The target was an alpha/beta hydrolase from Alphaproteobacteria, possibly a single domain of a larger protein.

Target sequence: MIDVKQQRSPLGVTLERVCWYQHLFQTERGRSCLENNRADLGRTLWREWSPDWEFDEAIFERTAAAFDNPDFVDVVISAYRFMHGNERGDPLLQSLEDRLAERPPITVPAITIDGTADPLKPGGTADHAALFAGPHEHWTLSVGHNVPQEAPGEFAKAALKVRSWQHGGKADDA

The design began as a minibinder of 71 residues.

Starting binder sequence: GRKYELYIFTNDGLGFGPNILKIEDVSDDEFLEKVTDFVKNTPPKIDKKGPHVYPSIIKEFPTLLILRERS

This is the structural model for those sequences.
């Protein structure tokens, strides 16, 4: 679990190793890696994040199309530096970040899904159910980190389940 | 018929905004097919505001989905 209060606290050593790319992004060498080797980096991360997934190149290339966005490097680098406390956020958005740090309850109907093979969440996230005040289910699937791409049919079933709640367990619009 | 927006928050390819599928009230089978095709074929959204607004939510959950009805 990552929140603003925990950005300075160390994770267990195994999880810190899985998060190696986040530490790389704190450096100018890391920025250069993302600028010059983004596809190779992305494939490497996908293999590490989803160790049981034998994705074909066509699936990766559809995601990699987003890497050509001229803002890609700046967005990725800024996000991880901000999350680690090494870069300030946009001051126009600070009030929103302050509210999110208070962990307000989520009132809209939602499904959360863990991949049981996801090394970035080794204990899963089921204990976050307390954050949901509206209708909620937590699902686990035998996949890694990239759940919608690894199990698109099961993901679609989850979406159908949330649709079924729109009349019986409706939450207010966000 | 009813209209929905499916919001998909993932931390899956260094993208940071939600992908949003707009879909009408169709049969269960057509809904499943459309959502399946969307997640298979849609690259992640890059959003300059996303790193500051979405990261705390996205990082707490591997995958979060929300379906919102629109009129």
């Amino acid at each position: 679990m990552i929140d603003v209060k925990q950005q300075r606290s160390p994770l267990g050593v195994t999880l810190e190793r899985v998060c190696w790319y986040q530490h790389l992004f704190q450096t100018e060498r890391g920025r250069s890696c993302l600028e010059n080797n983004r596809a190779d980096l992305g494939r490497t991360l996908w293999r590490e994040w989803s160790p049981d997934w034998e994705f074909d190149e066509a699936i990766f290339e559809r995601t990699a199309a987003a890497f050509d966005n001229p803002d890609f490097v700046d967005v990725v680098i800024s996000a991880y530096r901000f999350m680690h406390g090494n870069e300030r956020g946009d001051p126009l958005l600070q009030s929103l970040e302050d509210r999110l740090a208070e962990r307000p309850p989520i009132t809209v109907p939602a499904i959360t899904i863990d991949g049981t093979a996801d090394p970035l969440k080794p204990g899963g996230t089921a204990d976050h159910a307390a954050l949901f005040a509206g209708p909620h289910e937590h699902w686990t699937l035998s996949v890694g980190h990239n759940v919608p791409q690894e199990a698109p049919g099961e993901f679609a079933k989850a979406a159908l389940k949330v649709r079924s709640w729109q009349h019986g367990g409706k939450a207010d619009d966000a | 018929g009813r209209k929905y927006e499916l919001y998909i928050f993932t931390n899956d390819g260094l993208g940071f905004g939600p992908n949003i599928l707009k879909i009408e009230d169709v049969s269960d089978d057509e809904f499943l097919e459309k959502v399946t095709d969307f997640v298979k074929n849609t690259p992640p959204k890059i959003d300059k505001k996303g790193p500051h607004v979405y990261p705390s939510i996205i990082k707490e959950f591997p995958t979060l989905l929300i379906l919102r009805e629109r009129s």

The site on the target included an exposed strand at A110 to D114, a helical surface running from P152 to H167, and further helical patches around D71 to M83 and L93 to L100. The binder laid its first helix against the P152 to H167 surface and paired its third strand with the target's strand, while a long loop and its second helix covered the other patches.

All structures and outcomes here were computed, and no affinity measurement backs them. Each variant carried one binder mutation and was compared with the parent sequence, meaning the best design up to that point.

## Variant 1: R68M

With the parent sequence as the baseline, R68M kept predicted affinity about level. Binder R68, on the third strand, had no lasting contact with the target, whereas methionine reached target V108. That nonpolar pairing was chemically reasonable but brought no evident benefit, and the mutation was not kept.

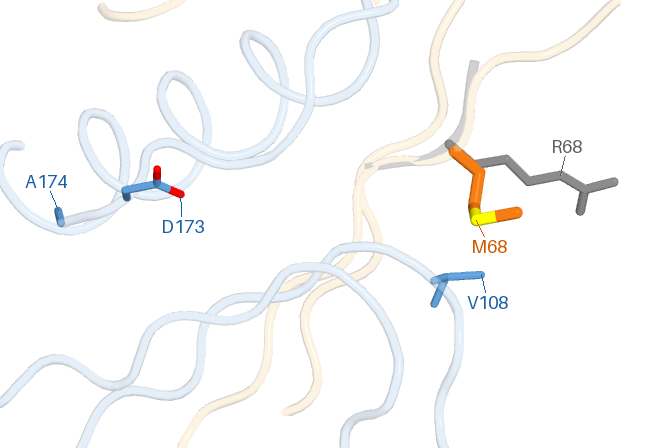
R68M near target V108, D173 and A174, with the old side chain in gray, the new one in orange and target residues in blue. These views use one predicted model apiece and draw its polar contacts as dashes; the description keeps to bonds found in a majority of the models.

## Variant 2: R2E

The R2E variant was predicted to bind about as tightly as the parent sequence. Binder R2, in the N-terminal loop, had leaned against target H167 and formed a hydrogen bond with it. Glutamate made no persistent contact, and the salt bridge from binder D25 to target R163 also disappeared. Both interactions therefore seemed dispensable. The parent sequence stayed as it was.

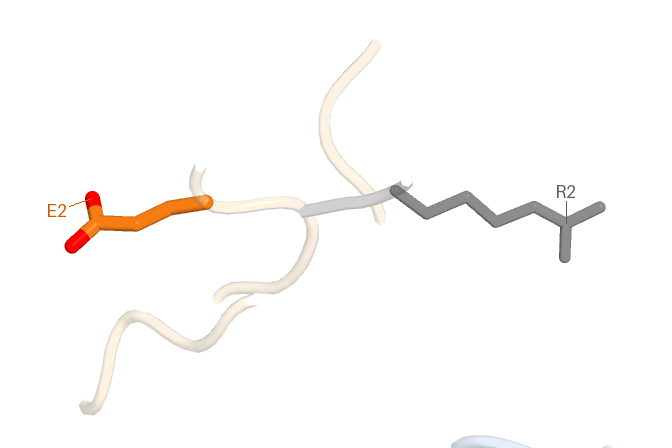
R2E, with the old binder overlaid on the new pose and no target residue near enough to draw.

## Variant 3: L32M

For L32M, the computed verdict was an equivalent binder. Position 32, in the binder's first helix, rested against target A156, K157 and L160 with either side chain. Methionine is close to leucine in size and also nonpolar, which probably let it cover the same surface. Leucine was retained.

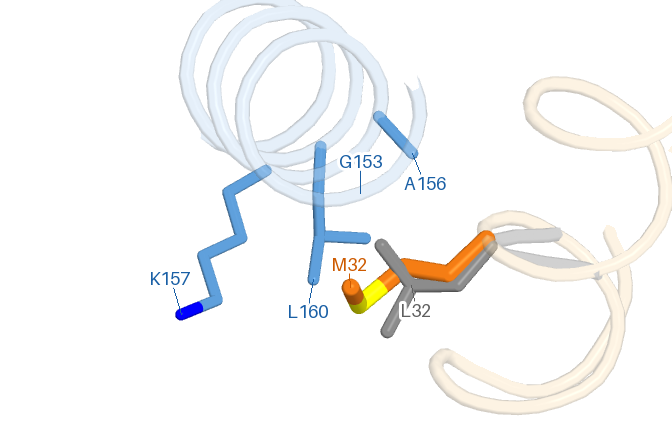
L32M beside target G153, A156, K157 and L160.

## Variant 4: G13A

In silico, the affinity of G13A was on par with that of the parent sequence. Binder G13 sat in a loop that only grazed target W46, W49, T63, F67 and F72. Alanine was similarly loose, brushing F67, F72 and V76. There appeared to be room for a methyl group but little for it to grip, and it was not carried forward.

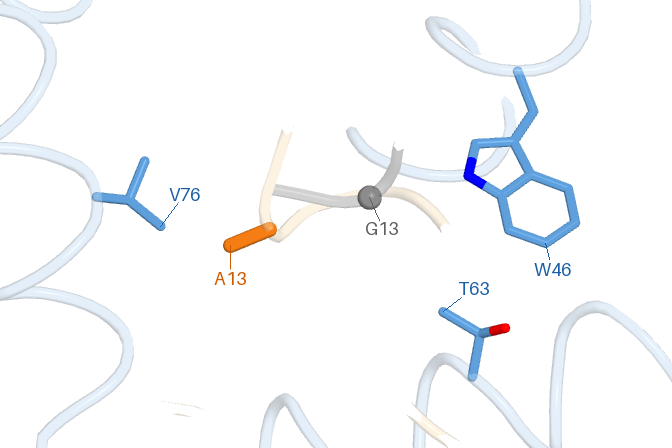
G13A with target W46, T63 and V76.

## Variant 5: P55Q

Following P55Q, predicted binding to the target was enhanced. Position 55, in the binder's second helix, touched target M83 both before and after. Elsewhere, binder N11 met target H145, binder L14 met target F67, and the backbone of binder G13 formed a hydrogen bond with target Y80, while a few other contacts lapsed.

Those same gains had appeared in neutral variants, so the contacts did not readily explain the improvement. Proline lacks a backbone NH and can strain a helix, so a flexible, helix-compatible glutamine may have let this segment settle better. This variant became the parent sequence.

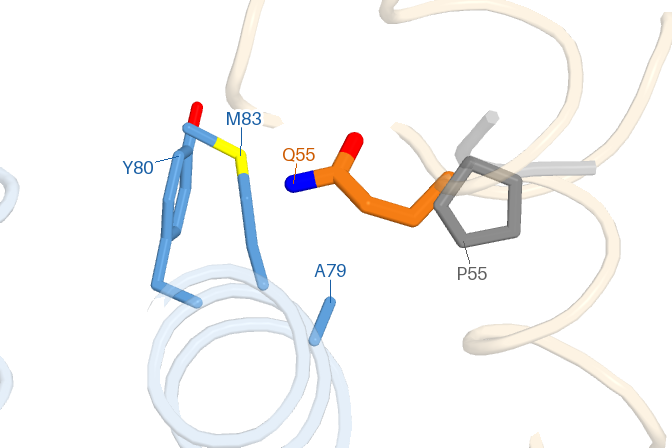
P55Q next to target A79, Y80 and M83.

## Variant 6: Q55H

With Q55H introduced, the predicted affinity fell. Histidine kept glutamine's contact with target M83 and added A79 and F82. Its neighbors in the binder's helix fared worse: P51 left target V75, H52 lost a hydrogen bond to target S78, and V53 left target L93. The rigid ring may have displaced the helix, suggesting that this position needed a slender, adaptable side chain as well as freedom from proline. Glutamine stayed.

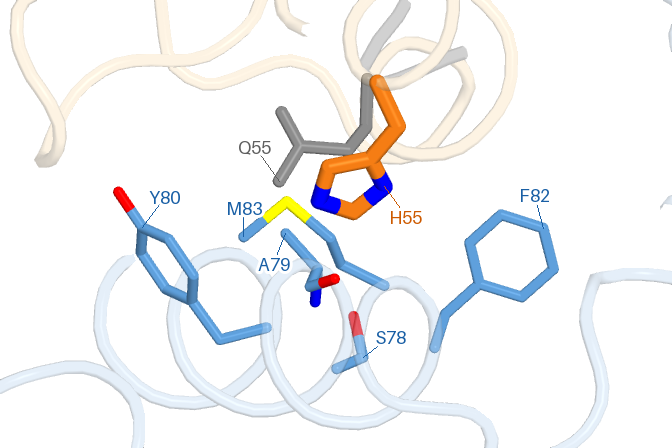
Q55H among target S78, A79, Y80, F82 and M83.

## Variant 7: T63Y

Relative to the parent sequence, T63Y lowered the modelled affinity. Binder T63, on the third strand, had paired backbone to backbone with target I113 and nestled against I113, P148 and F155. Tyrosine still touched P148 and F155, reached H145 and V147, and formed a hydrogen bond to the H145 backbone, but the pairing with I113 was gone.

Threonine is compact and favors strands. The much larger ring probably pushed the two strands apart, at a cost its new contacts could not repay. The mutation was discarded.

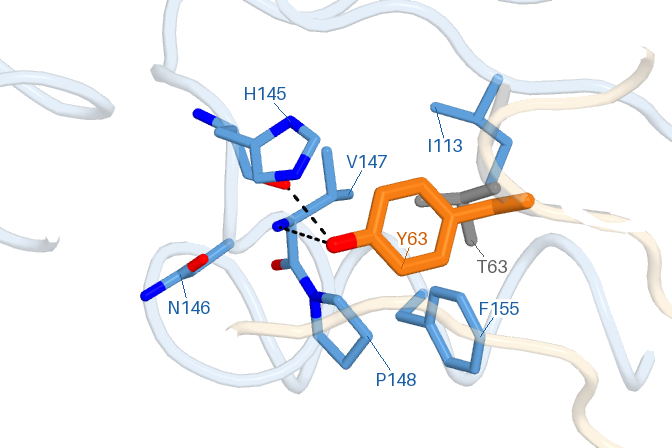
T63Y with target I113, H145, N146, V147, P148 and F155.

## Variant 8: R2A

R2A was expected to hold the target much as the parent sequence did. In this parent, binder R2 only skimmed target Q166, H167 and K170, and alanine had no stable contact. As with glutamate, the salt bridge between binder D25 and target R163 vanished without a clear penalty. The long, charged side chain seemed to contribute little, and the parent sequence was unchanged.

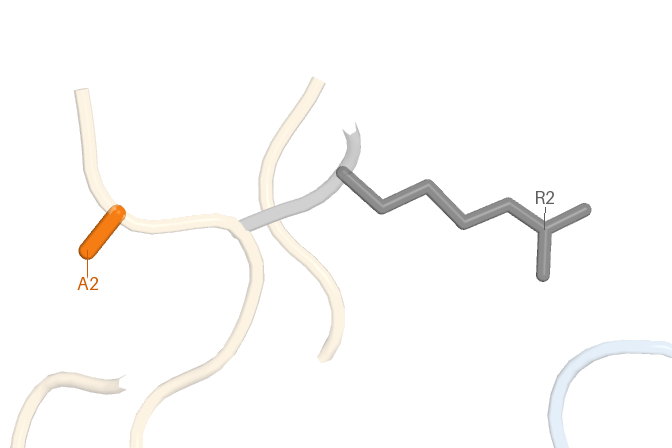
R2A, with the previous binder superimposed on the new pose and no target residue within drawing range.

## Variant 9: D28E

The prediction for D28E was a binder of comparable strength. Binder D28, in the first helix, had touched target L160 and formed a salt bridge with target R163. The longer glutamate kept the L160 contact but lost the bridge, while binder D25 gained a hydrogen bond to target H167. Either the bridge mattered little or the new bond offset it. Aspartate remained.

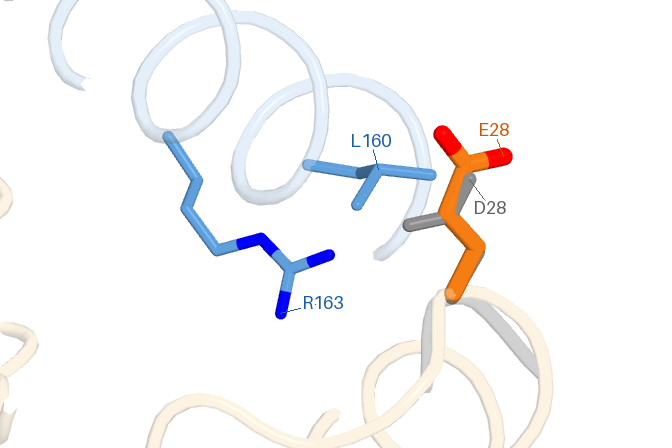
D28E beside target L160 and R163.

## Variant 10: V39L

The computed affinity of V39L declined relative to the parent sequence. Binder V39, in the first helix, had fitted against target P148, P152 and F155, and leucine no longer touched P148. Binder V35 also lost target F155 and A159, and binder T36 lost target P152. Although both side chains are hydrophobic, the longer one probably propped the helix away from a closely fitting surface. Valine was kept.

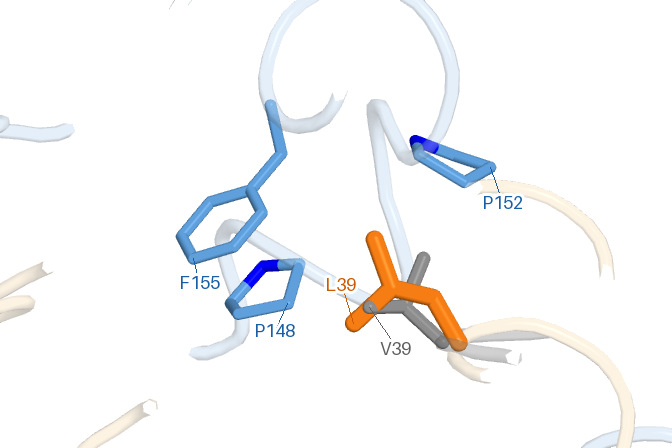
V39L against target P148, P152 and F155.

## Variant 11: H52I

After H52I, modelled binding was reduced. Binder H52, in the second helix, had lain against target F82 and G89 and formed a hydrogen bond with S78. Isoleucine kept F82 and G89 and added L93 and E97, but its side chain cannot form hydrogen bonds. Binder V53 also lost touch with target E97. The polar link to S78 may have positioned the helix better than extra nonpolar contact could, and histidine was retained.

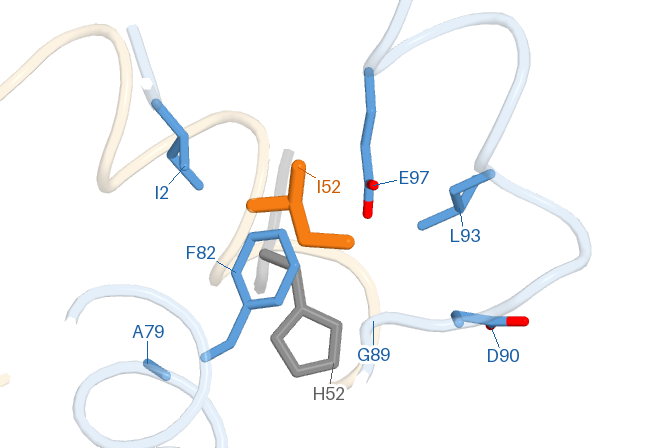
H52I with nearby target residues including F82, G89, L93 and E97.

## Variant 12: V26Q

With V26Q in place, the expected affinity dropped. Binder position 26, in the loop before the first helix, formed a backbone hydrogen bond to target R163 with either residue, so its own contacts did not explain the result. Farther away, binder F16, V53 and Q55 lost target Y80, L93 and M83, respectively. Valine may have supported the binder's own fold in a way that polar glutamine could not. The mutation was dropped.

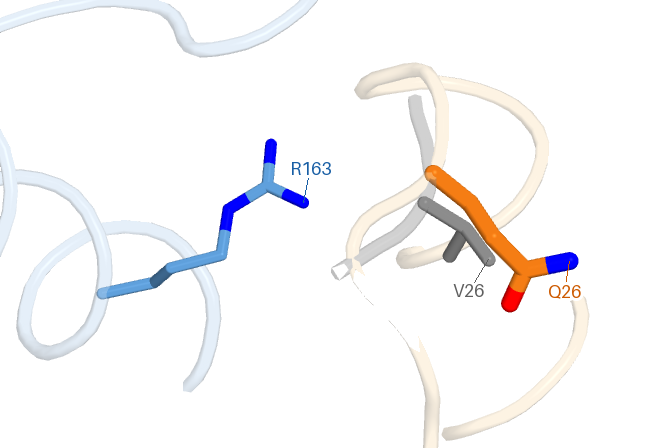
V26Q next to target R163.

## Variant 13: R2K

Against the parent sequence, R2K left predicted affinity near baseline. Lysine kept the positive charge at binder position 2 and, like arginine, made only glancing contact with target Q166 and H167. Acidic, small and basic replacements had now all proved neutral, consistent with a position at the fringe of the interface. Arginine stayed.

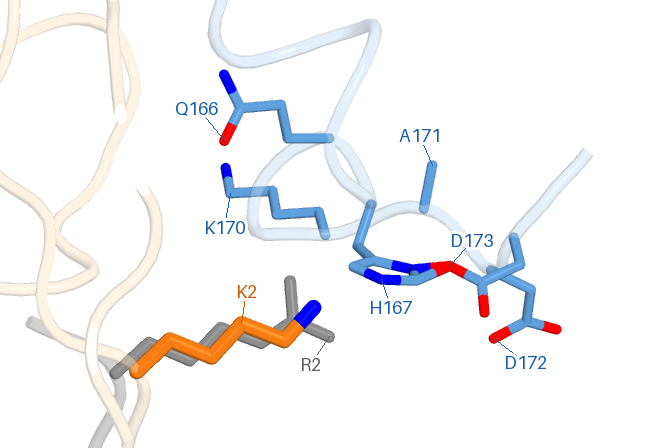
R2K near target Q166, H167 and residues K170 to D173.

## Variant 14: E60L

The E60L variant was predicted to bind the target more tightly. Binder E60, at the end of the second helix, had formed a salt bridge with target R103 and a backbone hydrogen bond to target H128. Leucine gave up the bridge, kept the backbone bond and settled against H128.

An exposed salt bridge often earns little, because both charges must shed water to form it. Nonpolar contact with the histidine, along with leucine's preference for helices, may have been worth more. This variant became the parent sequence, now carrying both P55Q and E60L.

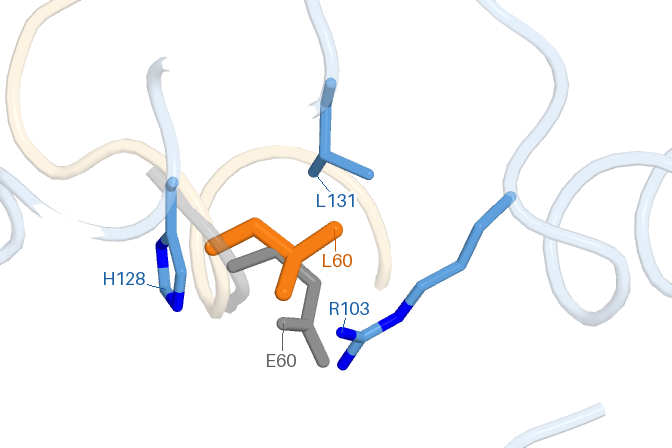
E60L with target R103, H128 and L131.

## Variant 15: K40R

For K40R, the modelled verdict was a binder on equal terms with the parent sequence. Position 40, at the end of the binder's first helix, touched target P152 and formed a backbone hydrogen bond to target R62 in both versions. Both side chains are long and basic, which probably made them interchangeable here. The mutation was not adopted.

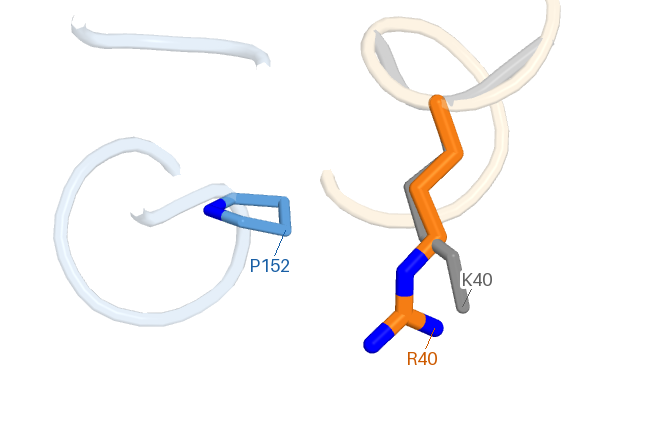
K40R beside target P152.

## Variant 16: F31D

In silico, the affinity of F31D fell far below that of the parent sequence. Binder F31, in the first helix, had covered target A159, L160 and R163. Aspartate formed a salt bridge with R163 but abandoned that packing, and binder V26 lost its backbone hydrogen bond to the same arginine. Placing a small, charged group on this largely nonpolar patch probably left a gap and carried a heavy desolvation cost. Phenylalanine was retained.

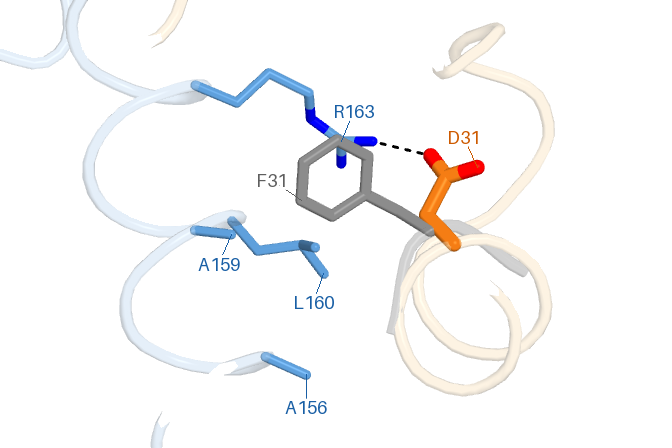
F31D facing target A156, A159, L160 and R163.

## Variant 17: L67E

Following L67E, predicted binding was sharply reduced. Binder L67, on the third strand, had rested against target V162 and R163 and formed a backbone hydrogen bond to Q166. Glutamate lost these interactions and merely brushed R163 and Q166. Binder Y4 also left target R163, and binder V35 left target A159. As with F31D, a nearby arginine did not rescue an acid, suggesting that this surface needed hydrophobic cover. Leucine stayed.

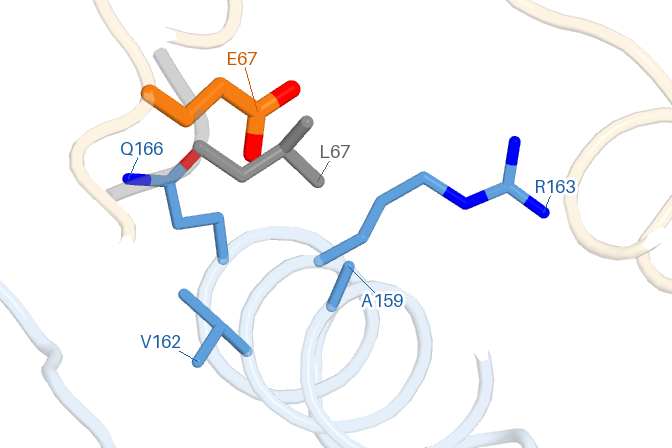
L67E with target A159, V162, R163 and Q166.

## Variant 18: T36W

With T36W introduced, the computed affinity held roughly steady. Binder position 36, in the first helix, touched target P152 as either threonine or tryptophan, and no other contact changed. The large ring probably extended toward solvent, where it neither clashed nor found more surface to cover. It was not kept.

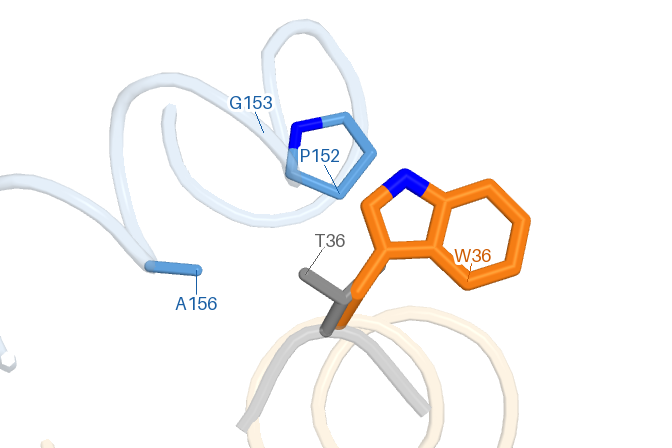
T36W near target P152, G153 and A156.

## The resulting design

The best design overall was variant 14, carrying P55Q and E60L. Its predicted binding was far better than that of the starting design, and its interface was modelled with confidence.

Final binder sequence: GRKYELYIFTNDGLGFGPNILKIEDVSDDEFLEKVTDFVKNTPPKIDKKGPHVYQSIIKLFPTLLILRERS

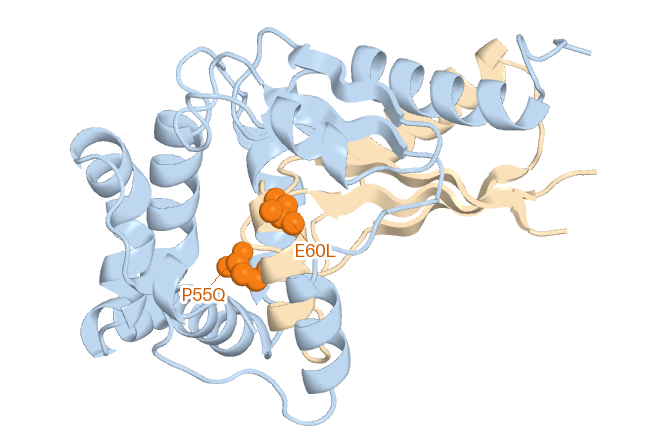
The whole final complex, with the target in pale blue, the binder in pale orange and the side chains that differ from the start as orange spheres.

## What the target wanted

The predictions favored hydrophobic cover for the target surface from P148 to R163. Binder F31 and L67 were the most sensitive positions tested, and acids at either were very costly. Binder V35 and L65 shared this surface, though neither was mutated. Fit also appeared to matter: compact valine was preferred at binder position 39, and threonine at 63, where it preserved the strand pairing with target I113.

In the binder's second helix, the predictions favored glutamine over proline or histidine at 55, hydrogen-bonding histidine over isoleucine at 52, and leucine over glutamate at 60, against target H128. Valine was also preferred to glutamine at binder position 26, for reasons the contacts left open.

Binder positions 2, 13, 28, 32, 36, 40 and 68 tolerated the mutations tried without a predicted gain. Overall, the predictions argued against trading nonpolar packing for a salt bridge, adding bulk where the fit was already close, and giving up strand pairing for extra side-chain contacts.